Shaping a nanobody against a DUF4242 domain

The target is a DUF4242 domain-containing protein from Gammaproteobacteria incertae sedis, possibly one domain of a longer chain. All structures and binding outcomes here are computational predictions, and none comes from an assay.

Target sequence: MYVAIRHEISDSNAFWEKASSFVIPPDIKLLYSFPNQDGAKGNCLWEAESVAAVKKFVEGNLGQFSINEYYEVNPNNSIGIQ

Starting binder, a 120-residue nanobody: QVQLQESGGGLVQPGGSLRLSCAASGSTGGIIATGWYRQDPGKGRELVALIFFYGGTDYAGSVKGRFTISRDNAKNTVYLEMSSLKPEDTAVYYCNAKIFRRGEPPQEFWGQGTQVTVSS

Computed backbone of the complex, before any changes:
């Protein structure tokens, strides 16, 4: 399944430094990362077994540097994933 | 793949200045940060400075106020301006890029290194 995240980033250096050193568990994969120009916002897409798996990882690593919104993507009504 | 080409190392007297350059080529999409690490013989590489894709910077405490990292996006080149150089700054300096790749953990790419020697 696919999980989309919208990031509102409060500490950009800390957020992006941590993101650059991720040890990603095997049950989730980062497919896309779409940062904005100033690094204070980002959208990303994960392939995962559940929303909870992604949320646990992202909140544990980045949650003190950002406010994050998570949702399951509808792949049948999406373009560009496959 | 990404290739990183360093230049600008050399011999300088204490208190002197040098400018290091790192030109990036190849598949440079997804770069999170580019920067410099340095290594003494028999030791691990230590962070010197990073510049992020949005322009934010981080410095090691030992170089803060003396070194400045910058980027020229038109040339895909990152610079390290080194001033007030000390004998302790003597090391091999490596350019490093941290990159997202689709479906994989973040990856690192390294240049070949350039020697900086600060000696009387």

The site combines a helical stretch of the target (S12 to S21), a strand (K29 to P35) and nearby loops, including F22 to I24 and N36 to G39. The nanobody meets it with its three variable loops, CDR1, CDR2 and CDR3. Numbering is sequential along each chain and follows no antibody scheme. Substitutions are always in the binder, and each mutant is compared with the parent sequence, the best design so far.

1. Y54H alters CDR2, where the tyrosine lies against target S12, W16, D38 and G39 and hydrogen-bonds to the S12 and N13 backbone and to N13 itself. Is predicted binding enhanced in this mutant? Result: No, diminished, so the parent stays. Histidine keeps similar neighbors and hydrogen-bonds to target S12. Its smaller, more polar ring probably fills the space less well.

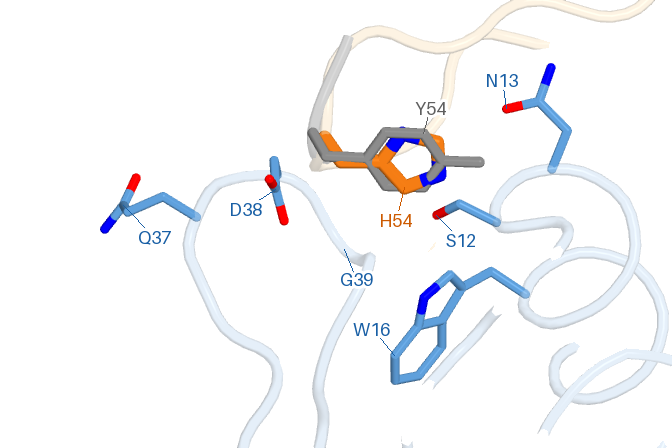
Y54H near target S12, N13, W16 and Q37 to G39, with the old side chain gray, the new one orange and target residues blue. Throughout, dashed lines are the polar contacts of just the one model drawn; some don't hold up in repeat predictions, and the text doesn't count them.

2. Y54T replaces the same tyrosine, while T57D changes a CDR2 threonine whose backbone hydrogen-bonds to target N13. What's the computed binding verdict on the pair? Result: Unfavorable, with much weaker binding and no reliable placement on the target. Losing the ring or adding a negative charge could each be responsible, and neither is kept.

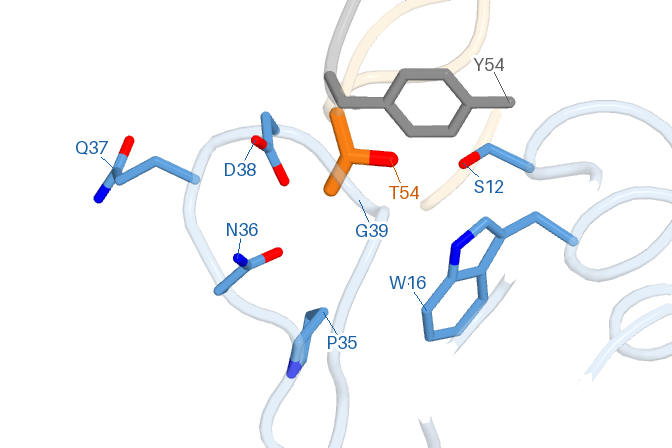
Y54T, laid onto the parent's pose, with target S12, W16 and P35 to G39.

3. F53G removes a CDR2 side chain that rests on target W16, P35 and G39. For predicted binding, is this an upgrade or a downgrade? Result: A large downgrade, and the model cannot settle on a bound arrangement. Glycine offers nothing to cover the target's tryptophan and proline, and it may also loosen the loop.

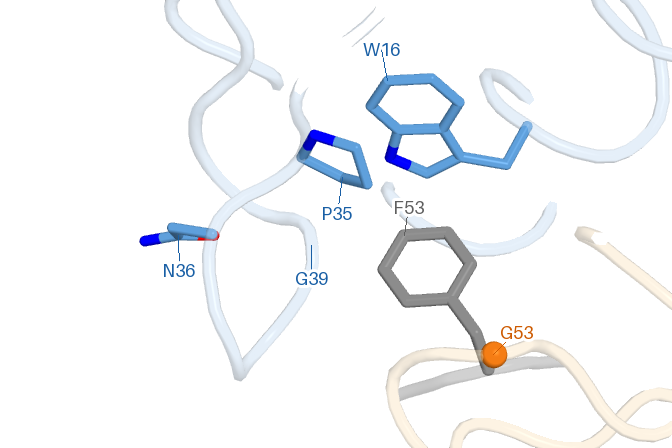
F53G beside target W16, P35, N36 and G39.

4. Y54L puts a branched hydrocarbon in place of the tyrosine between the target's helix and its D38 and G39 loop. Is the mutant predicted to bind more strongly? Result: No, it appears to bind far more weakly, with no dependable pose. Leucine is hydrophobic but not flat, which suggests that shape matters here.

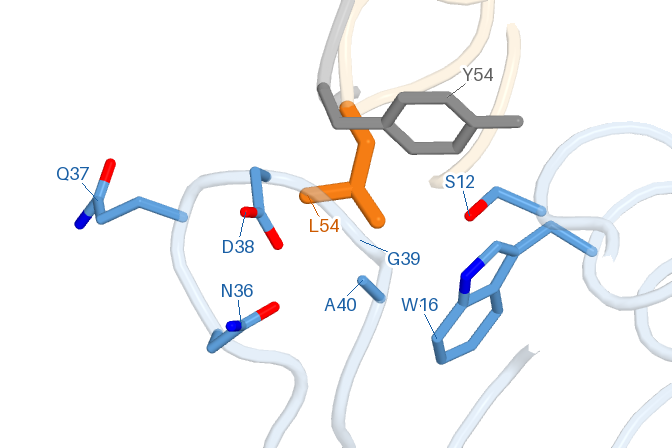
Y54L, laid onto the parent's pose, with target S12, W16 and N36 to A40.

5. Y54M gives that position, next to target S12 and W16, a long and flexible side chain. Is modelled binding enhanced? Result: No, greatly diminished, and the binder's position is again uncertain. Methionine can bend to fit many pockets, but it apparently cannot stand in for a rigid aromatic ring.

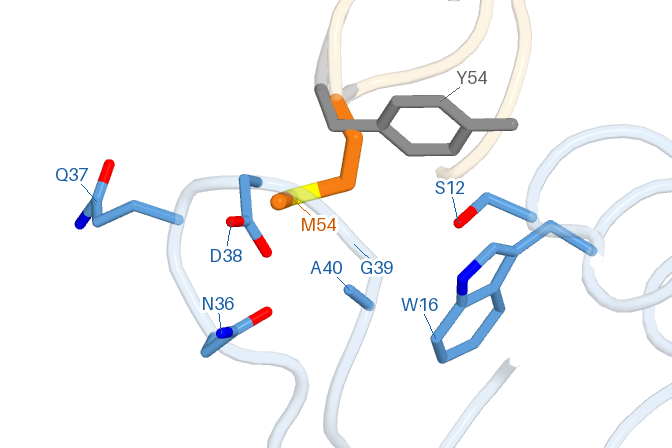
Y54M, laid onto the parent's pose, with target S12, W16 and N36 to A40.

6. F53I changes the phenylalanine on target W16, P35 and G39, and P106E changes a CDR3 proline that sits against target S20 and F22. What's the predicted verdict? Result: Unfavorable, with far weaker binding and no convincing complex. The mutant gives up an aromatic face and swaps a rigid, nonpolar residue for a charged one, so the cause cannot be pinned on either. The starting sequence is still the parent.

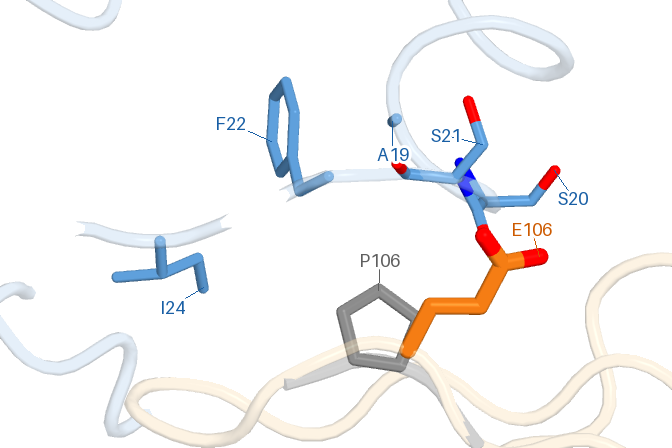
P106E, laid onto the parent's pose, with target A19 to F22 and I24.

7. K98R exchanges one positive side chain for another in CDR3, where the lysine leans on target S20. Is it an upgrade or a downgrade for computed binding? Result: An upgrade, and this becomes the parent sequence. Arginine forms a salt bridge with target E17 and hydrogen-bonds to S20 while still packing against it. Its broad, charged tip probably reaches partners that lysine misses. Elsewhere, binder P106 gains contact with target I24 and binder D58 no longer sits close to the like-charged E17, although binder R102 loses its hydrogen bond to target Y32.

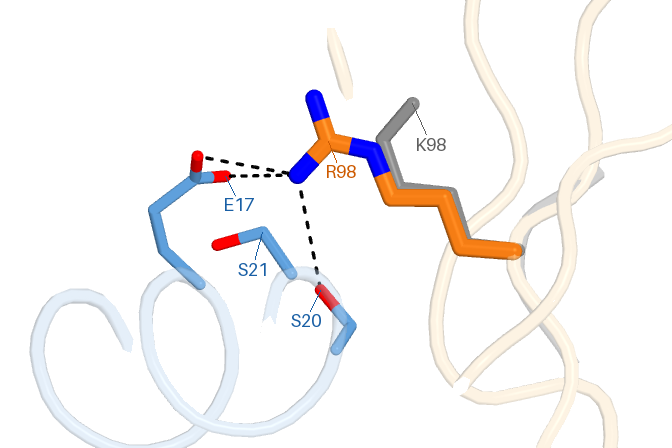
K98R with target E17, S20 and S21.

8. I32Y enlarges a CDR1 residue that packs against target W16 and S20. Is this mutant predicted to bind more strongly? Result: No, it appears to bind much more weakly. Tyrosine keeps W16 and hydrogen-bonds to target S33, but it leaves S20, and binder F100 loses contact with S33. Binder R102 regains its bond to target Y32 and P105 meets target I24, yet the gains do not compensate. The ring is probably too bulky for this spot.

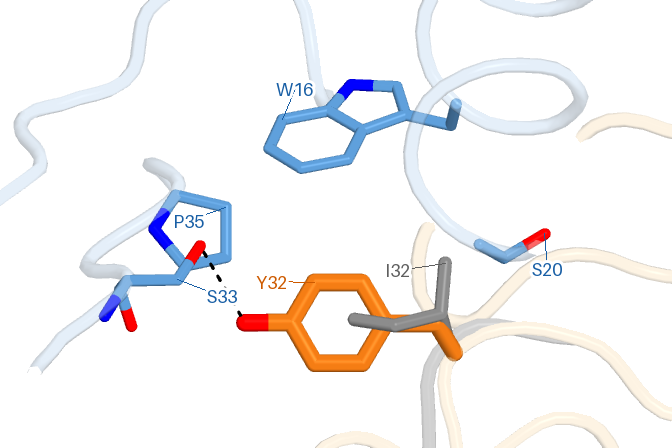
I32Y among target W16, S20, S33 and P35.

9. T57P changes the residue whose backbone bonds to target N13. With it, R102I replaces a CDR3 arginine that lies on target L31 and Y32 and, in this parent, hydrogen-bonds to the I81 backbone. Is predicted binding enhanced? Result: No, sharply diminished, and no trustworthy pose emerges. Proline has no backbone NH to donate and isoleucine has no polar tip, so either could explain the loss.

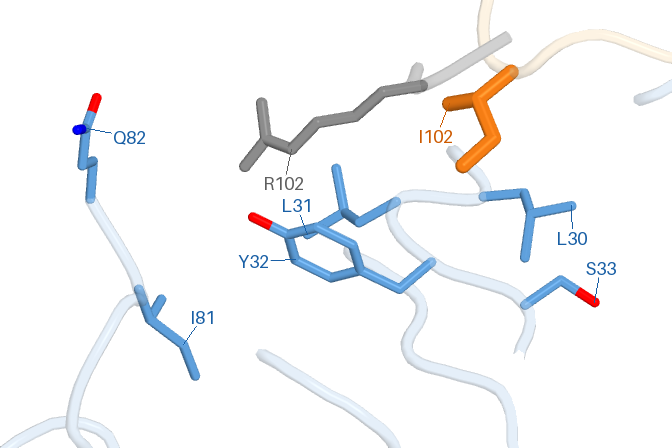
R102I near target L30 to S33, I81 and Q82.

10. P105N replaces a CDR3 proline that only grazes target F22 and I24. What's the modelled binding verdict? Result: Favorable, with stronger binding, so N105 joins R98 in the parent sequence. Asparagine hydrogen-bonds to the backbone of target I24. A short amide suits an exposed loop backbone, and it likely turns a marginal contact into a useful one.

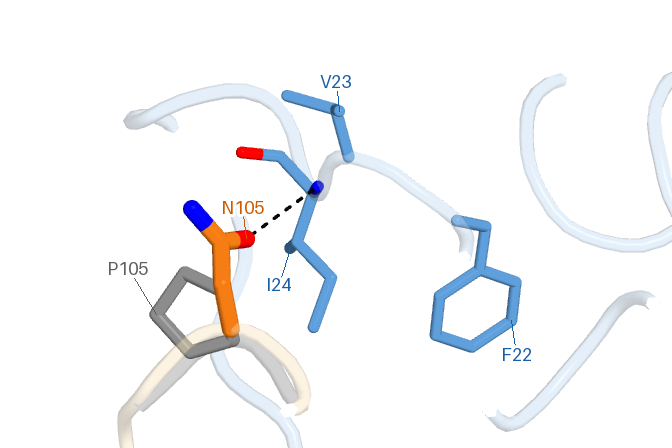
P105N beside target F22, V23 and I24.

11. I32L reshapes the side chain on target W16 and S20, while Y54N replaces the tyrosine that packs on S12, W16, D38 and G39. Is the pair a predicted upgrade or downgrade? Result: A downgrade. Leucine keeps the isoleucine's contacts. Asparagine hydrogen-bonds to target S12 and the D38 backbone and stays against D38 and G39, but it loses W16, as does binder F100. Reduced cover of that tryptophan is a plausible cause, though the substitutions are not separated.

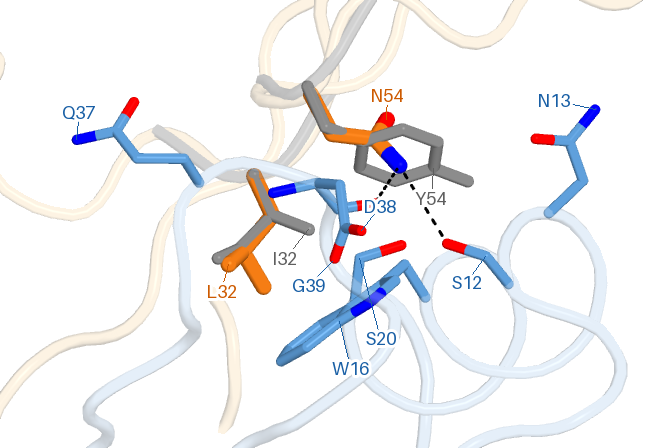
Y54N and I32L with target S12, N13, W16, S20 and Q37 to G39.

12. D58E lengthens an acidic CDR2 residue that now only brushes target N13. Is the mutant predicted to bind more strongly? Result: No, it appears comparable, and the parent keeps D58. Glutamate makes the same faint contact, so the extra length seems to find no new partner.

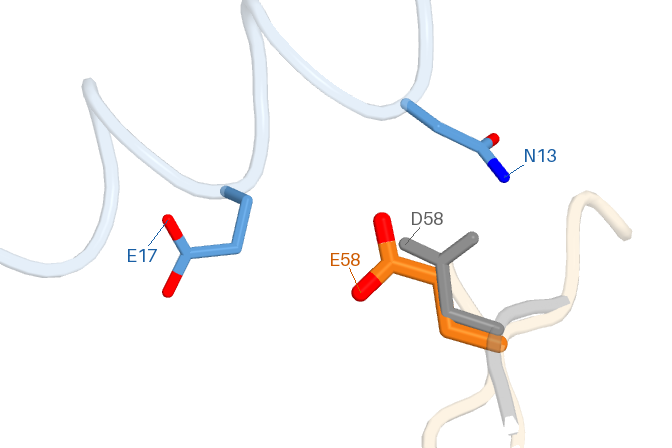
D58E near target N13 and E17.

13. F53L puts leucine in place of the ring on target W16, P35 and G39. Is computed binding enhanced? Result: No, heavily diminished. Leucine reaches only W16, and its neighbors rearrange. Binder Y54 picks up target P35 and the N36 backbone but loses its bond to the S12 backbone, binder F52 comes off N13 and W16, and binder D58 again approaches E17. The phenylalanine probably holds CDR2 in position as well as supplying its own contacts.

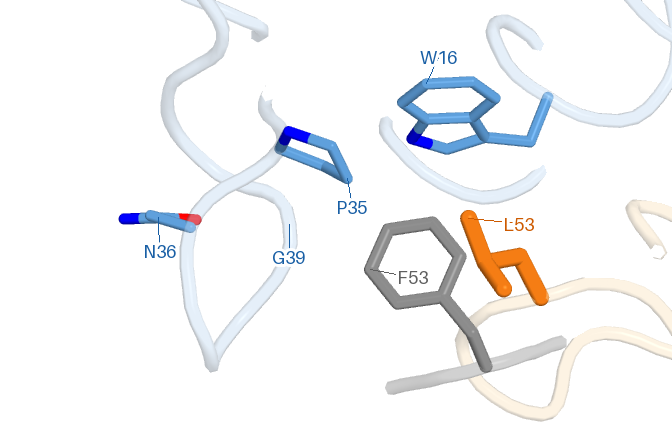
F53L with target W16, P35, N36 and G39.

14. G29A changes a CDR1 glycine with no lasting target contact, and F100L shrinks a CDR3 residue that packs on target W16, A19, L30 and S33. What's the predicted verdict on these together? Result: Favorable, with stronger binding, and both enter the parent sequence. Alanine also makes no steady contact, leucine only skims target A19, S20, L30 and S33, and binder R98 loses its hydrogen bond to S20. The contacts do not explain the gain, and neither substitution can be credited alone.

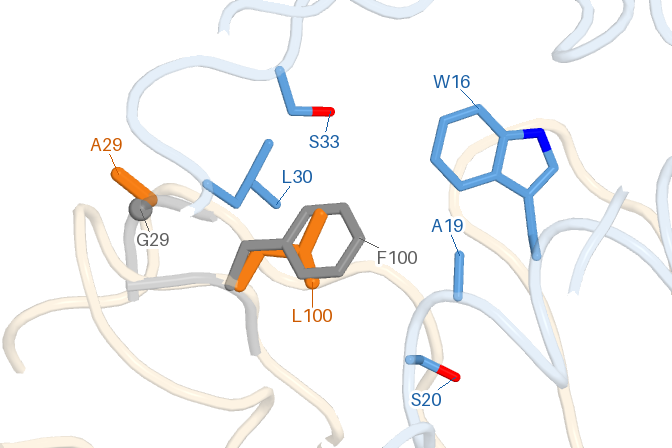
F100L and G29A, with target W16, A19, S20, L30 and S33.

15. I32V trims the isoleucine on target W16 and S20, while R101M removes a CDR3 charge that lightly touches target L30. For modelled binding, is this an upgrade or a downgrade? Result: Neither; it is a sideways move, and the parent stays. Valine retains W16 and S20, and methionine is as peripheral as the arginine. Both seem tolerated, unless opposite effects cancel.

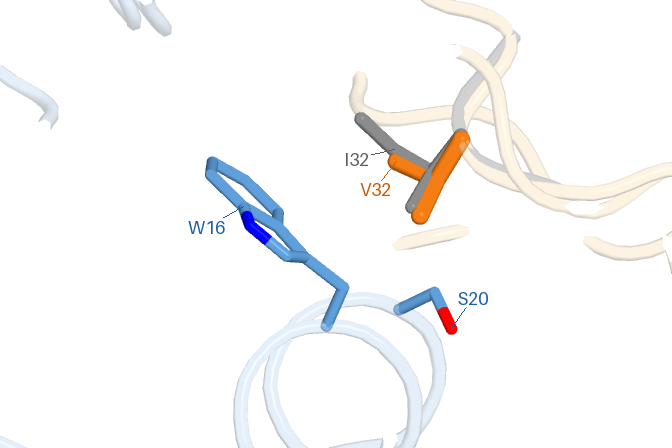
I32V with target W16 and S20.

16. Y54F removes the hydroxyl from the tyrosine that hydrogen-bonds to target S12 and N13 and packs between the helix and loop. Is this mutant predicted to bind more strongly? Result: No, it appears comparable, so Y54 remains. Phenylalanine loses those hydrogen bonds but lies against target S12, N13, W16, D38 and G39, while binder D58 gains a bond to N13. Taken with the other substitutions here, this suggests that the six-membered ring matters more than the hydroxyl.

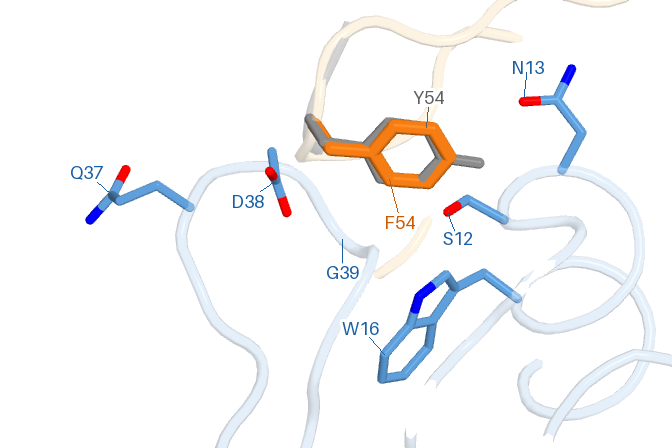
Y54F among target S12, N13, W16 and Q37 to G39.

The best design overall is mutant 14, which carries G29A, K98R, F100L and P105N. Its interface is modelled with confidence, and it is predicted to bind far better than the starting nanobody.

Final sequence: QVQLQESGGGLVQPGGSLRLSCAASGSTAGIIATGWYRQDPGKGRELVALIFFYGGTDYAGSVKGRFTISRDNAKNTVYLEMSSLKPEDTAVYYCNARILRRGENPQEFWGQGTQVTVSS

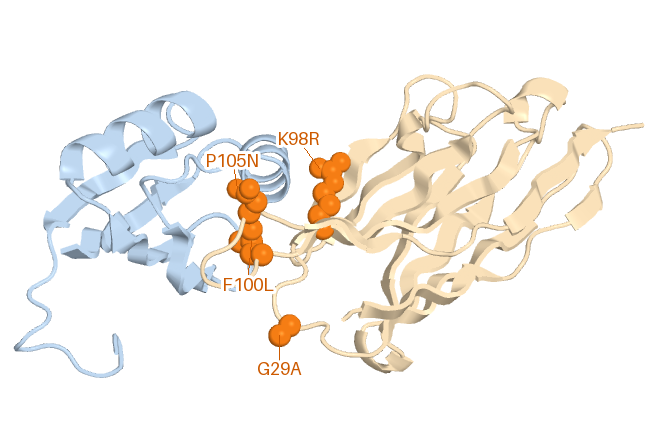
The final complex, with the target pale blue, the binder pale orange and side chains that differ from the start as orange spheres.

The predictions favor a binder that surrounds target W16 with nonpolar side chains. In CDR2, that means phenylalanine at 53, reaching to target P35 and G39, and tyrosine or phenylalanine at 54. F52 also covers the helix, though it is never varied. In CDR1, position 32 suits a compact branched residue, isoleucine or probably valine.

In CDR3, the predictions favor arginine at 98 to pair with target E17 and asparagine at 105 to bond to the I24 backbone. Leucine at 100 is supported only together with alanine at 29. The final model also retains binder T57 on target N13, R102 on L31, G103 bonded backbone to backbone with L30, and P106 against S20 to F22 and I24. Of these, T57, R102 and P106 are changed only in pairs, so their individual needs remain uncertain.

The choices to avoid, on these predictions, are a bulky ring at binder position 32, glycine or aliphatic side chains at 53, and aliphatic or small polar ones at 54, even when they offer new hydrogen bonds.